The target is a FeoA family protein from Candidatus Colimorpha enterica, a member of a family associated with bacterial ferrous iron uptake. The binder is a 126-residue nanobody, numbered sequentially rather than by an antibody scheme.

Target sequence: MTRKMSELKPGQSGRVTELHNTGDIRRRLLDLGFTPGSVVRCIGKSPLGDPTAFSVKGTVIAVRRADSEKITVAAEERKDNYR

Starting nanobody: QVQLQESGGGLVQAGGSLRLSCAASGSITSDSVMGWYRQAPGKEREFVAGIFWAGITAYADSVKGRFTISRDNAKNTVYLQMNSLKPEDTAVYYCAVSLGSGSIFVATDPRAYDYWGQGTQVTVSS

The two are predicted to dock like this:
């Protein structure tokens, strides 16, 4: 089952399946590790609600919803011990 | 317009500690990202630590476990507690802030930061 990366809640992870981003933003996301097969974890939203911080390949990256909604992920099983 | 002023640098023996401060003047918010970078002579400026919102932090591998970044939003100040200092930590330390204007923010990309301080020298003798 796939969903948008923007739909991950804090503590949830997903494995990247596709990127529908285009242009320089797509290239930059791929270079940062948002590639098919990579695991991304949602860390938390800014106090203003956007952007959201994600962890990928050990790096914390903030991504605006307009870009994270264009990345699809396959849901990873939630590990409740994160809370 | 934001201005940043670092303080707390100096000369310290290996194994010692220093606490750097960076006071921001101007308009910053709780969702601004603040960070510390350092530059040794002849080297590129490198990421040390960053602090996002809600206690989210990032550290360079070389300083994990020894350095702690924190912020006091009421004082618009970011701190870097540096413990177990090594001669390799000798550098000018720069404070930086991003106001969050881009689509993607990467704490380890110096181009992601909008304002920079003038730097404070840290020298660690053996």
């Amino acid at each position: 089952m796939t969903r948008k990366m923007s739909e991950l809640k804090p503590g949830q992870s997903g494995r990247v399946t596709e990127l529908h981003n285009t242009g320089d933003i797509r290239r930059r996301l791929l270079d940062l590790g948002f590639t098919p097969g990579s695991v991304v974890r949602c860390i938390g939203k800014s106090p203003l609600g956007d952007p959201t911080a994600f962890s990928v390949k050990g790096t914390v990256i903030a991504v605006r919803r307009a870009d994270s909604e264009k990345i699809t992920v396959a849901a990873e099983e939630r590990k409740d011990n994160y809370r | 317009q934001v201005q940043l002023q670092e303080s707390g640098g100096g000369l310290v023996q290996a194994g010692g500690s220093l606490r750097l401060s960076c006071a921001a003047s101007g308009s910053i918010t709780s969702d601004s990202v603040m960070g510390w970078y350092r530059q040794a002579p002849g080297k590129e400026r490198e990421f040390v630590a960053g602090i996002f919102w809600a206690g989210i932090t990032a550290y360079a591998d070389s300083v994990k476990g020894r350095f702690t970044i924190s912020r006091d939003n009421a004082k618009n100040t970011v701190y870097l507690q540096m413990n177990s200092l090594k001669p390799e930590d000798t550098a000018v330390y720069y404070c930086a802030v991003s106001l969050g204007s881009g689509s993607i923010f990467v704490a380890t990309d110096p181009r992601a930061y909008d304002y920079w301080g003038q730097g404070t020298q840290v020298t660690v003798s053996s």

The site on the target has a helical face bearing Ile25, Arg28, Leu29 and Leu32, a strand running from Thr59 to Val63 with Arg64 and Asp67 just beyond it, and a loop from Ser46 to Pro51. The nanobody's CDR3 lies along the strand and reaches the helix, CDR2 covers the strand and loop, and CDR1 touches the loop.

Every structure and effect described here comes from computation, not measurement. Each round makes substitutions in the reference, the best design up to that point.

## Round 1: D31Q and I104D

Judged against the reference, this variant's predicted hold on the target is far looser. Binder Gln31 adds hydrogen bonds to the target loop, but Asp104 gives up isoleucine's contact with target Leu29 and lands beside the like-charged target Asp67. Binder Ser103 also loses its backbone pairing with target Arg64. Repulsion and lost hydrophobic contact plausibly outweigh the new bonds.

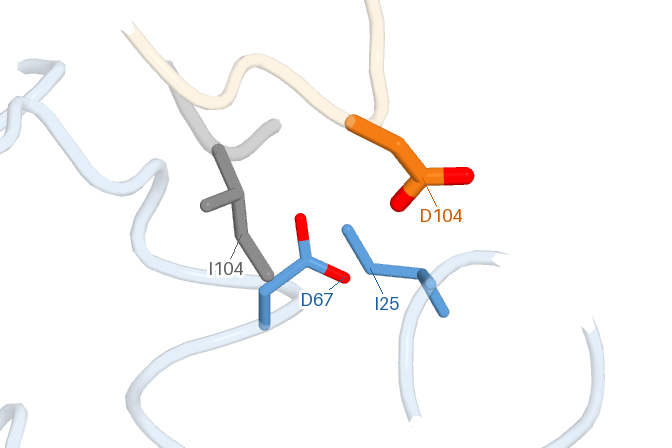
I104D near target Ile25 and Asp67, with the old binder laid onto the new pose, the old side chain gray, the new one orange and target residues blue. Only one of the repeated predictions is pictured each time, with dashes for its possible hydrogen bonds; a bond that most other predictions lack is treated as absent in the text.

## Round 2: W53E, F105Y and V106M

In this model, these substitutions leave the binder much worse at binding. In the reference, binder Trp53 spreads across the target loop, Phe105 pairs backbones with target Ala62, and Val106 touches target Leu32. The variant cannot be placed reliably, so the damage cannot be traced to any one change.

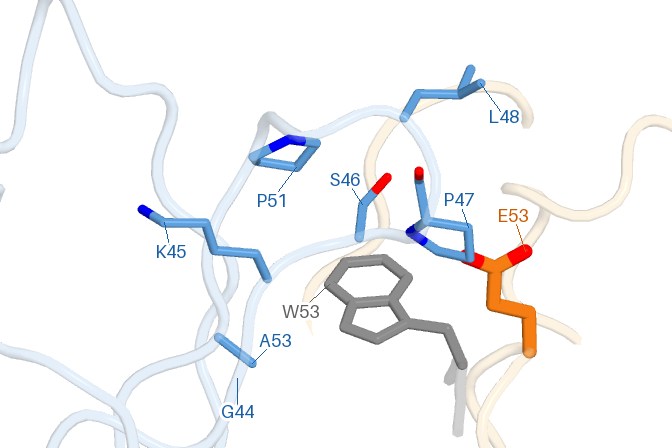
W53E near target Lys45, Pro47 and Pro51, with the variant laid onto the earlier design's pose.

## Round 3: S101E and V106I

This pair is expected to weaken the complex greatly. Binder Ser101 only grazes target Arg64, and Glu101 forms no lasting contact, despite its complementary charge. Ile106 keeps valine's contact with target Leu32 and adds target Ile61. These contacts do not explain so large a loss.

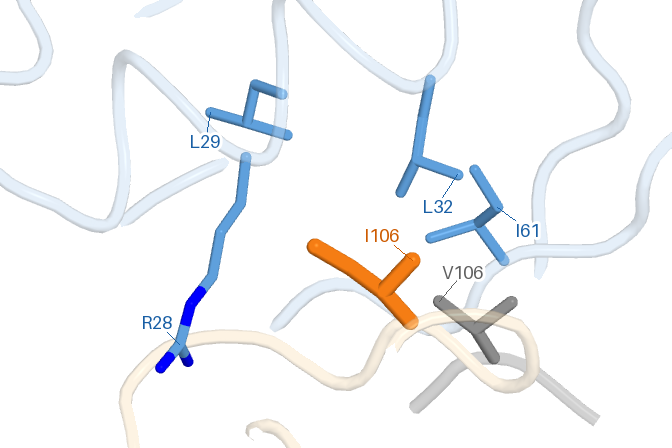
V106I among target Arg28, Leu29, Leu32 and Ile61.

## Round 4: D31F, W53H and I104E

With these substitutions, predicted binding falls far below the reference, and no dependable pose emerges. The changes replace binder side chains that touch target Leu48, the broader loop and Leu29, respectively. An acid at binder position 104 may again suit the hydrophobic helix face poorly, though it is not tested alone.

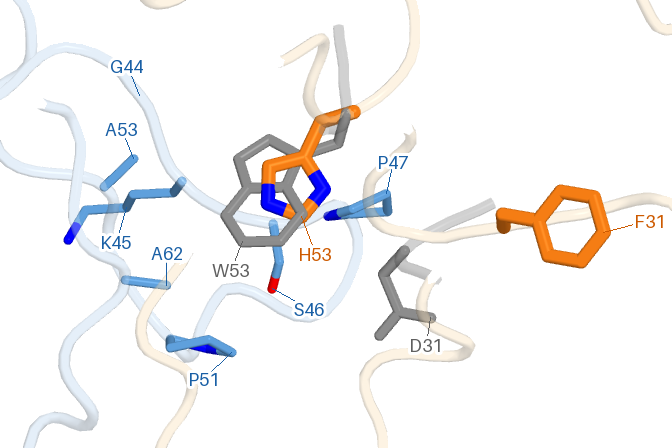
W53H and D31F, with target residues including Lys45, Pro47 and Ala62.

## Round 5: T29S and D31F

Together these lower the predicted affinity. Binder position 29 stays clear of the target with either side chain. Phe31 keeps aspartate's contact with target Leu48 and extends to target Pro47. The added hydrophobic contact looks reasonable, so the cause of the decline is unclear.

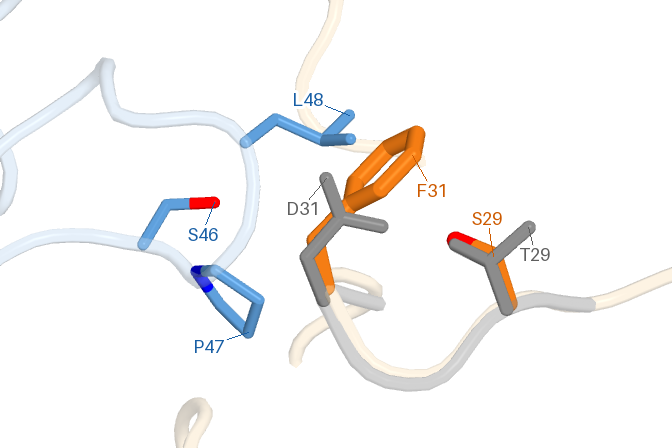
D31F and T29S, with target Ser46, Pro47 and Leu48.

## Round 6: D31I and S103W

In this variant, the modelled association is far weaker than in the reference, and the binder's position is uncertain. Binder Asp31 had rested against target Leu48, while Ser103 paired backbones with target Arg64 and hydrogen-bonded to target Asp67. Tryptophan may be too bulky for the serine's place, but Ile31 could also contribute.

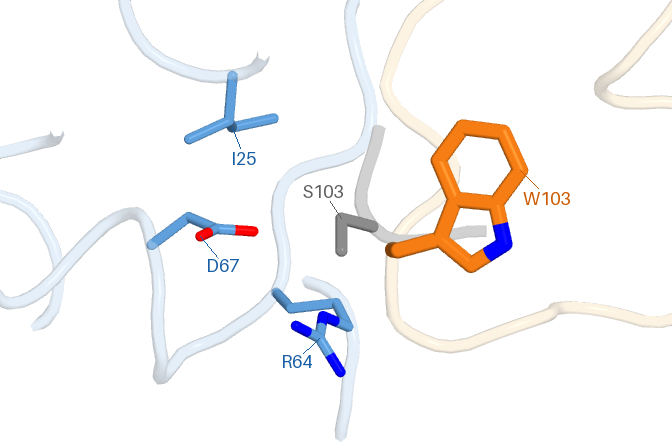
S103W, with target Ile25, Arg64 and Asp67.

## Round 7: S30P, F52L and F105L

Compared with the reference, this variant's computed grip is looser. Binder Pro30 settles against target Pro47, which serine only brushed. Leu52 retains phenylalanine's contact with target Val60 but loses target Ala62, and Leu105 preserves the backbone bond to that alanine. The changes are modest, and none stands out as the cause.

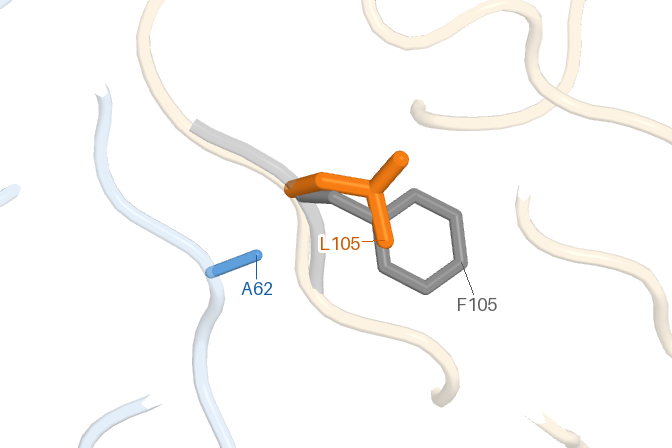
F105L beside target Ala62.

## Round 8: G100S, G102S and A107V

In the model, these substitutions leave the binder worse at binding. Binder Ser100 keeps glycine's backbone hydrogen bond to target Arg64, whereas Ser102 loses its own. Val107 turns a marginal contact with target Val60 into side-chain packing and a backbone bond. Glycine allows backbone shapes that other residues disfavor, so replacing both glycines might strain CDR3.

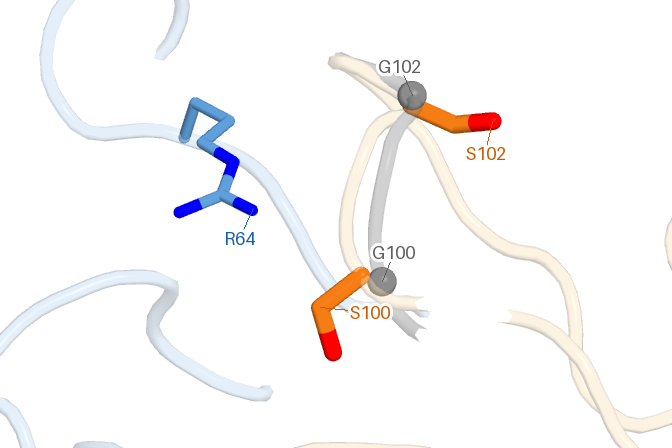
G100S and G102S beside target Arg64.

## Round 9: D31T and G102Y

This pair is expected to leave the complex about as strong as before, so the reference stays. Binder Thr31 lies against target Leu48, as aspartate did. Tyr102 loses glycine's backbone hydrogen bond to target Arg64. That bond therefore seems dispensable, and its loss is an unlikely sole explanation for round 8.

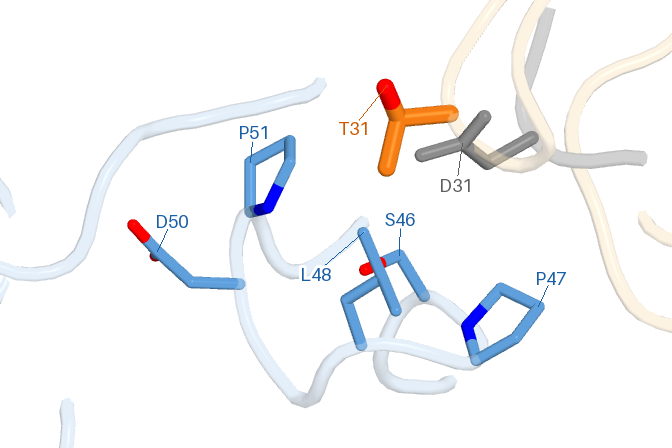
D31T beside the target loop, including Ser46, Leu48 and Asp50.

## Round 10: T57D, S103N and F105L

Here predicted binding drops relative to the reference. Binder position 57 only skims target Val60, before and after. Asn103 keeps serine's hydrogen bonds to target Arg64 and Asp67 and packs against both, while Leu105 keeps the backbone bond to target Ala62 and adds packing there. The contacts do not account for the drop.

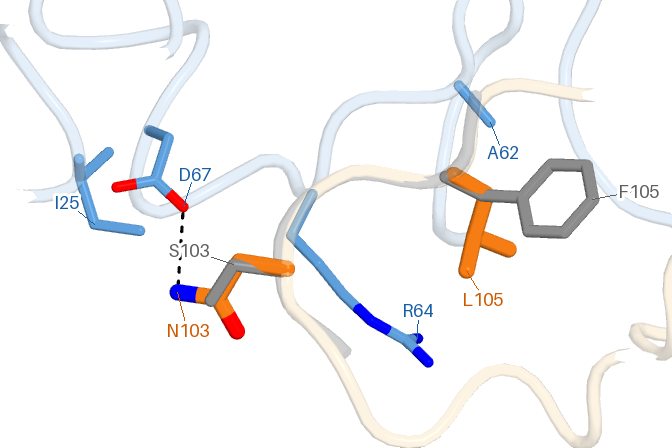
S103N and F105L, with target Ile25, Ala62, Arg64 and Asp67.

## Round 11: S103V and D109E

These substitutions sharply reduce the predicted affinity. Binder Val103 leans on target Ile25 and loses serine's hydrogen bonds to target Arg64 and Asp67. Glu109 preserves aspartate's salt bridge with target Arg28, but binder Arg111 now sits close to that same positive charge. Lost polar anchoring and added repulsion are both plausible causes.

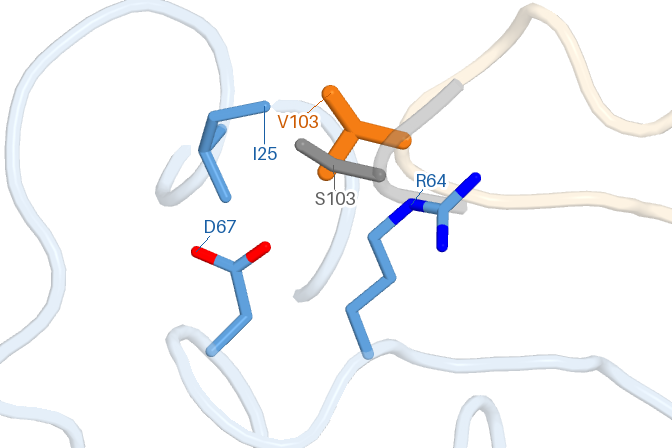
S103V near target Ile25, Arg64 and Asp67.

## Round 12: F52S and D109S

The computed interaction in this variant is much weaker than in the reference, with no trustworthy pose. Serine lacks both the bulk with which binder Phe52 covered target Val60 and Ala62 and the charge with which Asp109 engaged target Arg28. Either loss could matter.

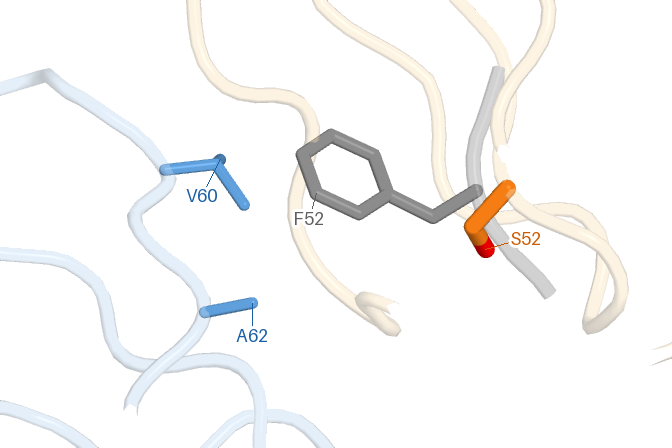
F52S near target Val60 and Ala62, with the variant laid onto the earlier design's pose.

## Round 13: S30V, F52L and A112D

Judged against the reference, this variant's predicted hold is far firmer, and it becomes the new reference. Binder Val30 nestles against target Pro47 and Leu48, where serine hardly reached. Asp112 forms a salt bridge with target Arg28, which alanine could not. Leu52 keeps target Val60 but loses Ala62, and binder Ala58 also meets that valine.

Because F52L also appears in round 7, which fared worse, the new loop packing and salt bridge are likelier sources of the gain, though neither is isolated.

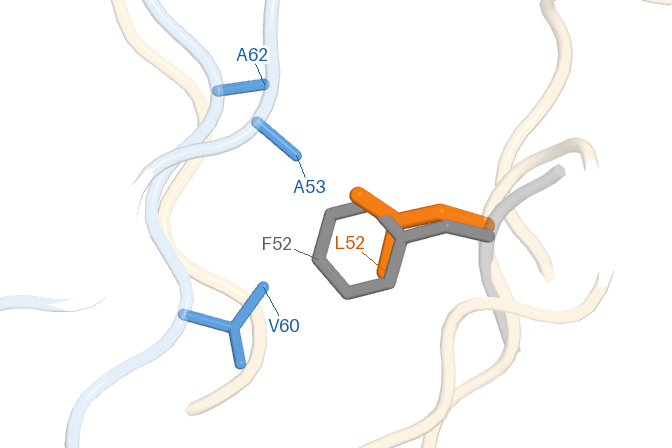
F52L near target Ala53, Val60 and Ala62.

## Round 14: I104T and F105L

In this model, the pair leaves the binder much worse at binding. Binder Ile104 in the current reference touches target Ile25, Arg28 and Leu29, whereas Thr104 touches target Val63 instead. Leu105 keeps the backbone bond to target Ala62, and binder Ile56 loses target Gly44. The smaller, more polar threonine probably covers the helix face poorly, although F105L may share responsibility.

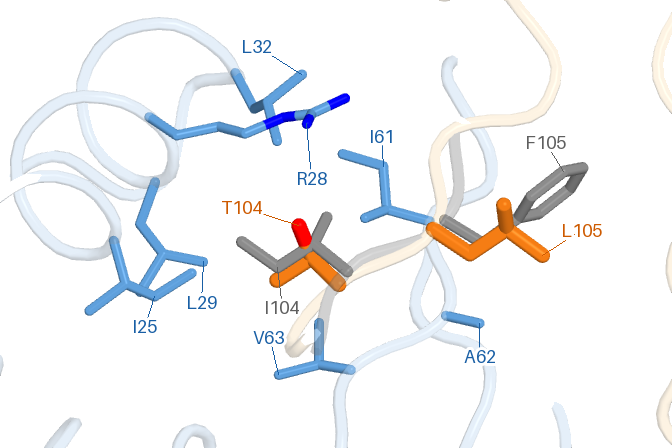
I104T and F105L, with target residues including Ile25, Leu29, Ala62 and Val63.

## Round 15: G55S and Y113W

These substitutions are expected to strengthen the complex, and both carry forward. Neither binder position makes lasting contact with the target, before or after. Binder Trp53 gains contact with target Thr52 and loses its hydrogen bond to the backbone of target Lys45. The benefit may come indirectly through loop shape, but the contacts leave it unexplained.

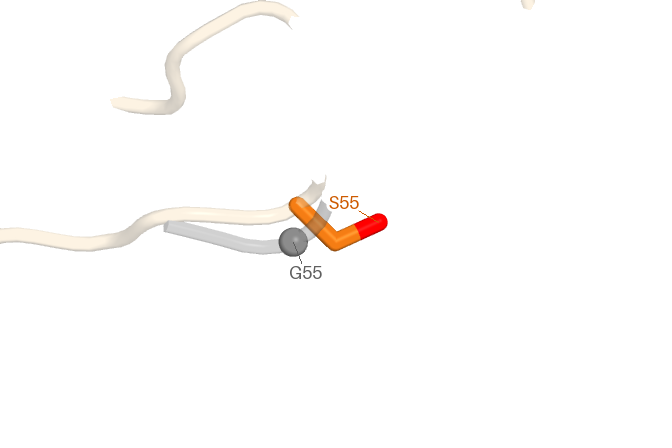
G55S, with no target residue close enough to be drawn.

## Round 16: S101Y and F105M

With this pair, predicted binding is down from the reference. Binder Tyr101 only grazes target Arg64, as serine did, and Met105 retains phenylalanine's backbone bond to target Ala62. Binder Ser103 and Ile104 even gain contacts with the target helix. Phenylalanine might help shape CDR3, but the interface offers no clear explanation.

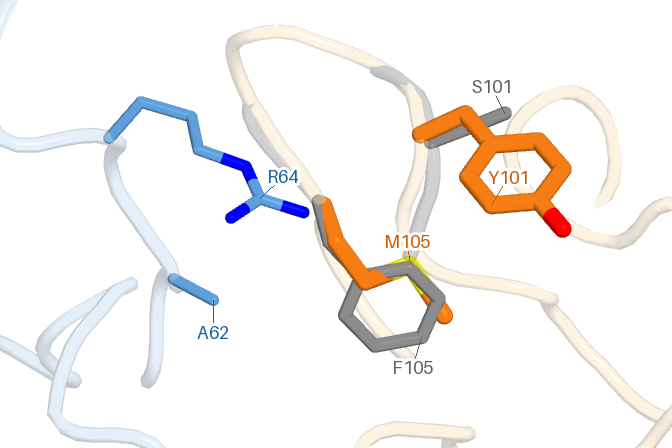
F105M and S101Y, with target Ala62 and Arg64.

## Round 17: W53S and A107F

Together these improve the predicted affinity, and the variant becomes the reference. Binder Ser53 keeps only target Pro47 from tryptophan's broad footprint, while Phe107 lies against target Val60, which alanine scarcely reached. Binder Leu52 now meets target Ser46 and Pro47, Asp31 hydrogen-bonds to the backbone of target Leu48, and Ile56 loses target Ile43.

Removing the large ring may let neighboring binder residues approach the loop while Phe107 adds hydrophobic contact. Trp53 thus appears replaceable in this background, despite its many contacts.

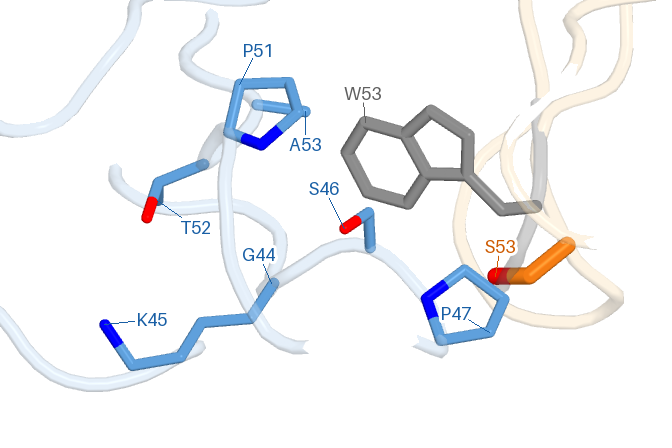
W53S near target Lys45, Ser46, Pro47 and Pro51.

## What the predictions favor

The best design overall comes from round 17 and carries S30V, F52L, W53S, G55S, A107F, A112D and Y113W. It is predicted to bind far better than the starting nanobody, with a confidently modelled interface.

Final nanobody: QVQLQESGGGLVQAGGSLRLSCAASGSITVDSVMGWYRQAPGKEREFVAGILSASITAYADSVKGRFTISRDNAKNTVYLQMNSLKPEDTAVYYCAVSLGSGSIFVFTDPRDWDYWGQGTQVTVSS

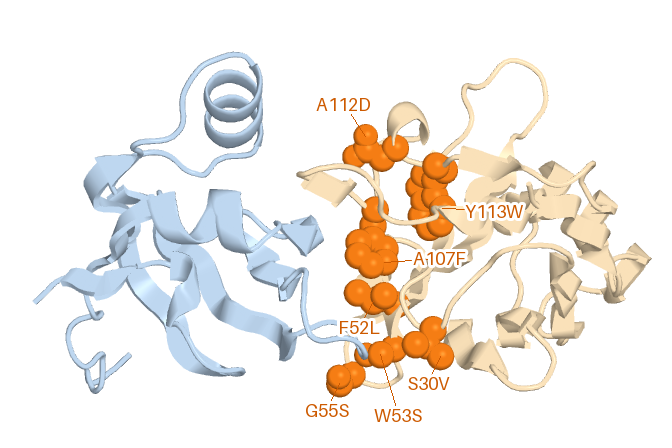
The whole final complex, with the target pale blue, the binder pale orange and the side chains that differ from the start as orange spheres.

Since substitutions always come in groups, the preferences at individual positions are inferences. The predictions favor a CDR3 that pairs backbones with target Ala62 and Arg64, with a small polar residue, binder Ser103, reaching target Asp67. The helix face suits aliphatic side chains, binder Ile104 and Val106, while target Arg28 suits the acidic Asp109 and Asp112, even with binder Arg111 nearby.

Target Val60 favors hydrophobic cover from binder Phe107 and Ala58. The target loop around Pro47 and Leu48 suits binder Val30 and Leu52, supported by hydrogen bonds from Asp31, and a small residue can serve at binder position 53.

The predictions argue against acidic or polar residues at binder position 104, bulky or hydrophobic ones at 103, and removing the charge at 109. Every variant that replaces binder Phe105 also fares worse, even when its backbone bond survives, so that ring is best kept.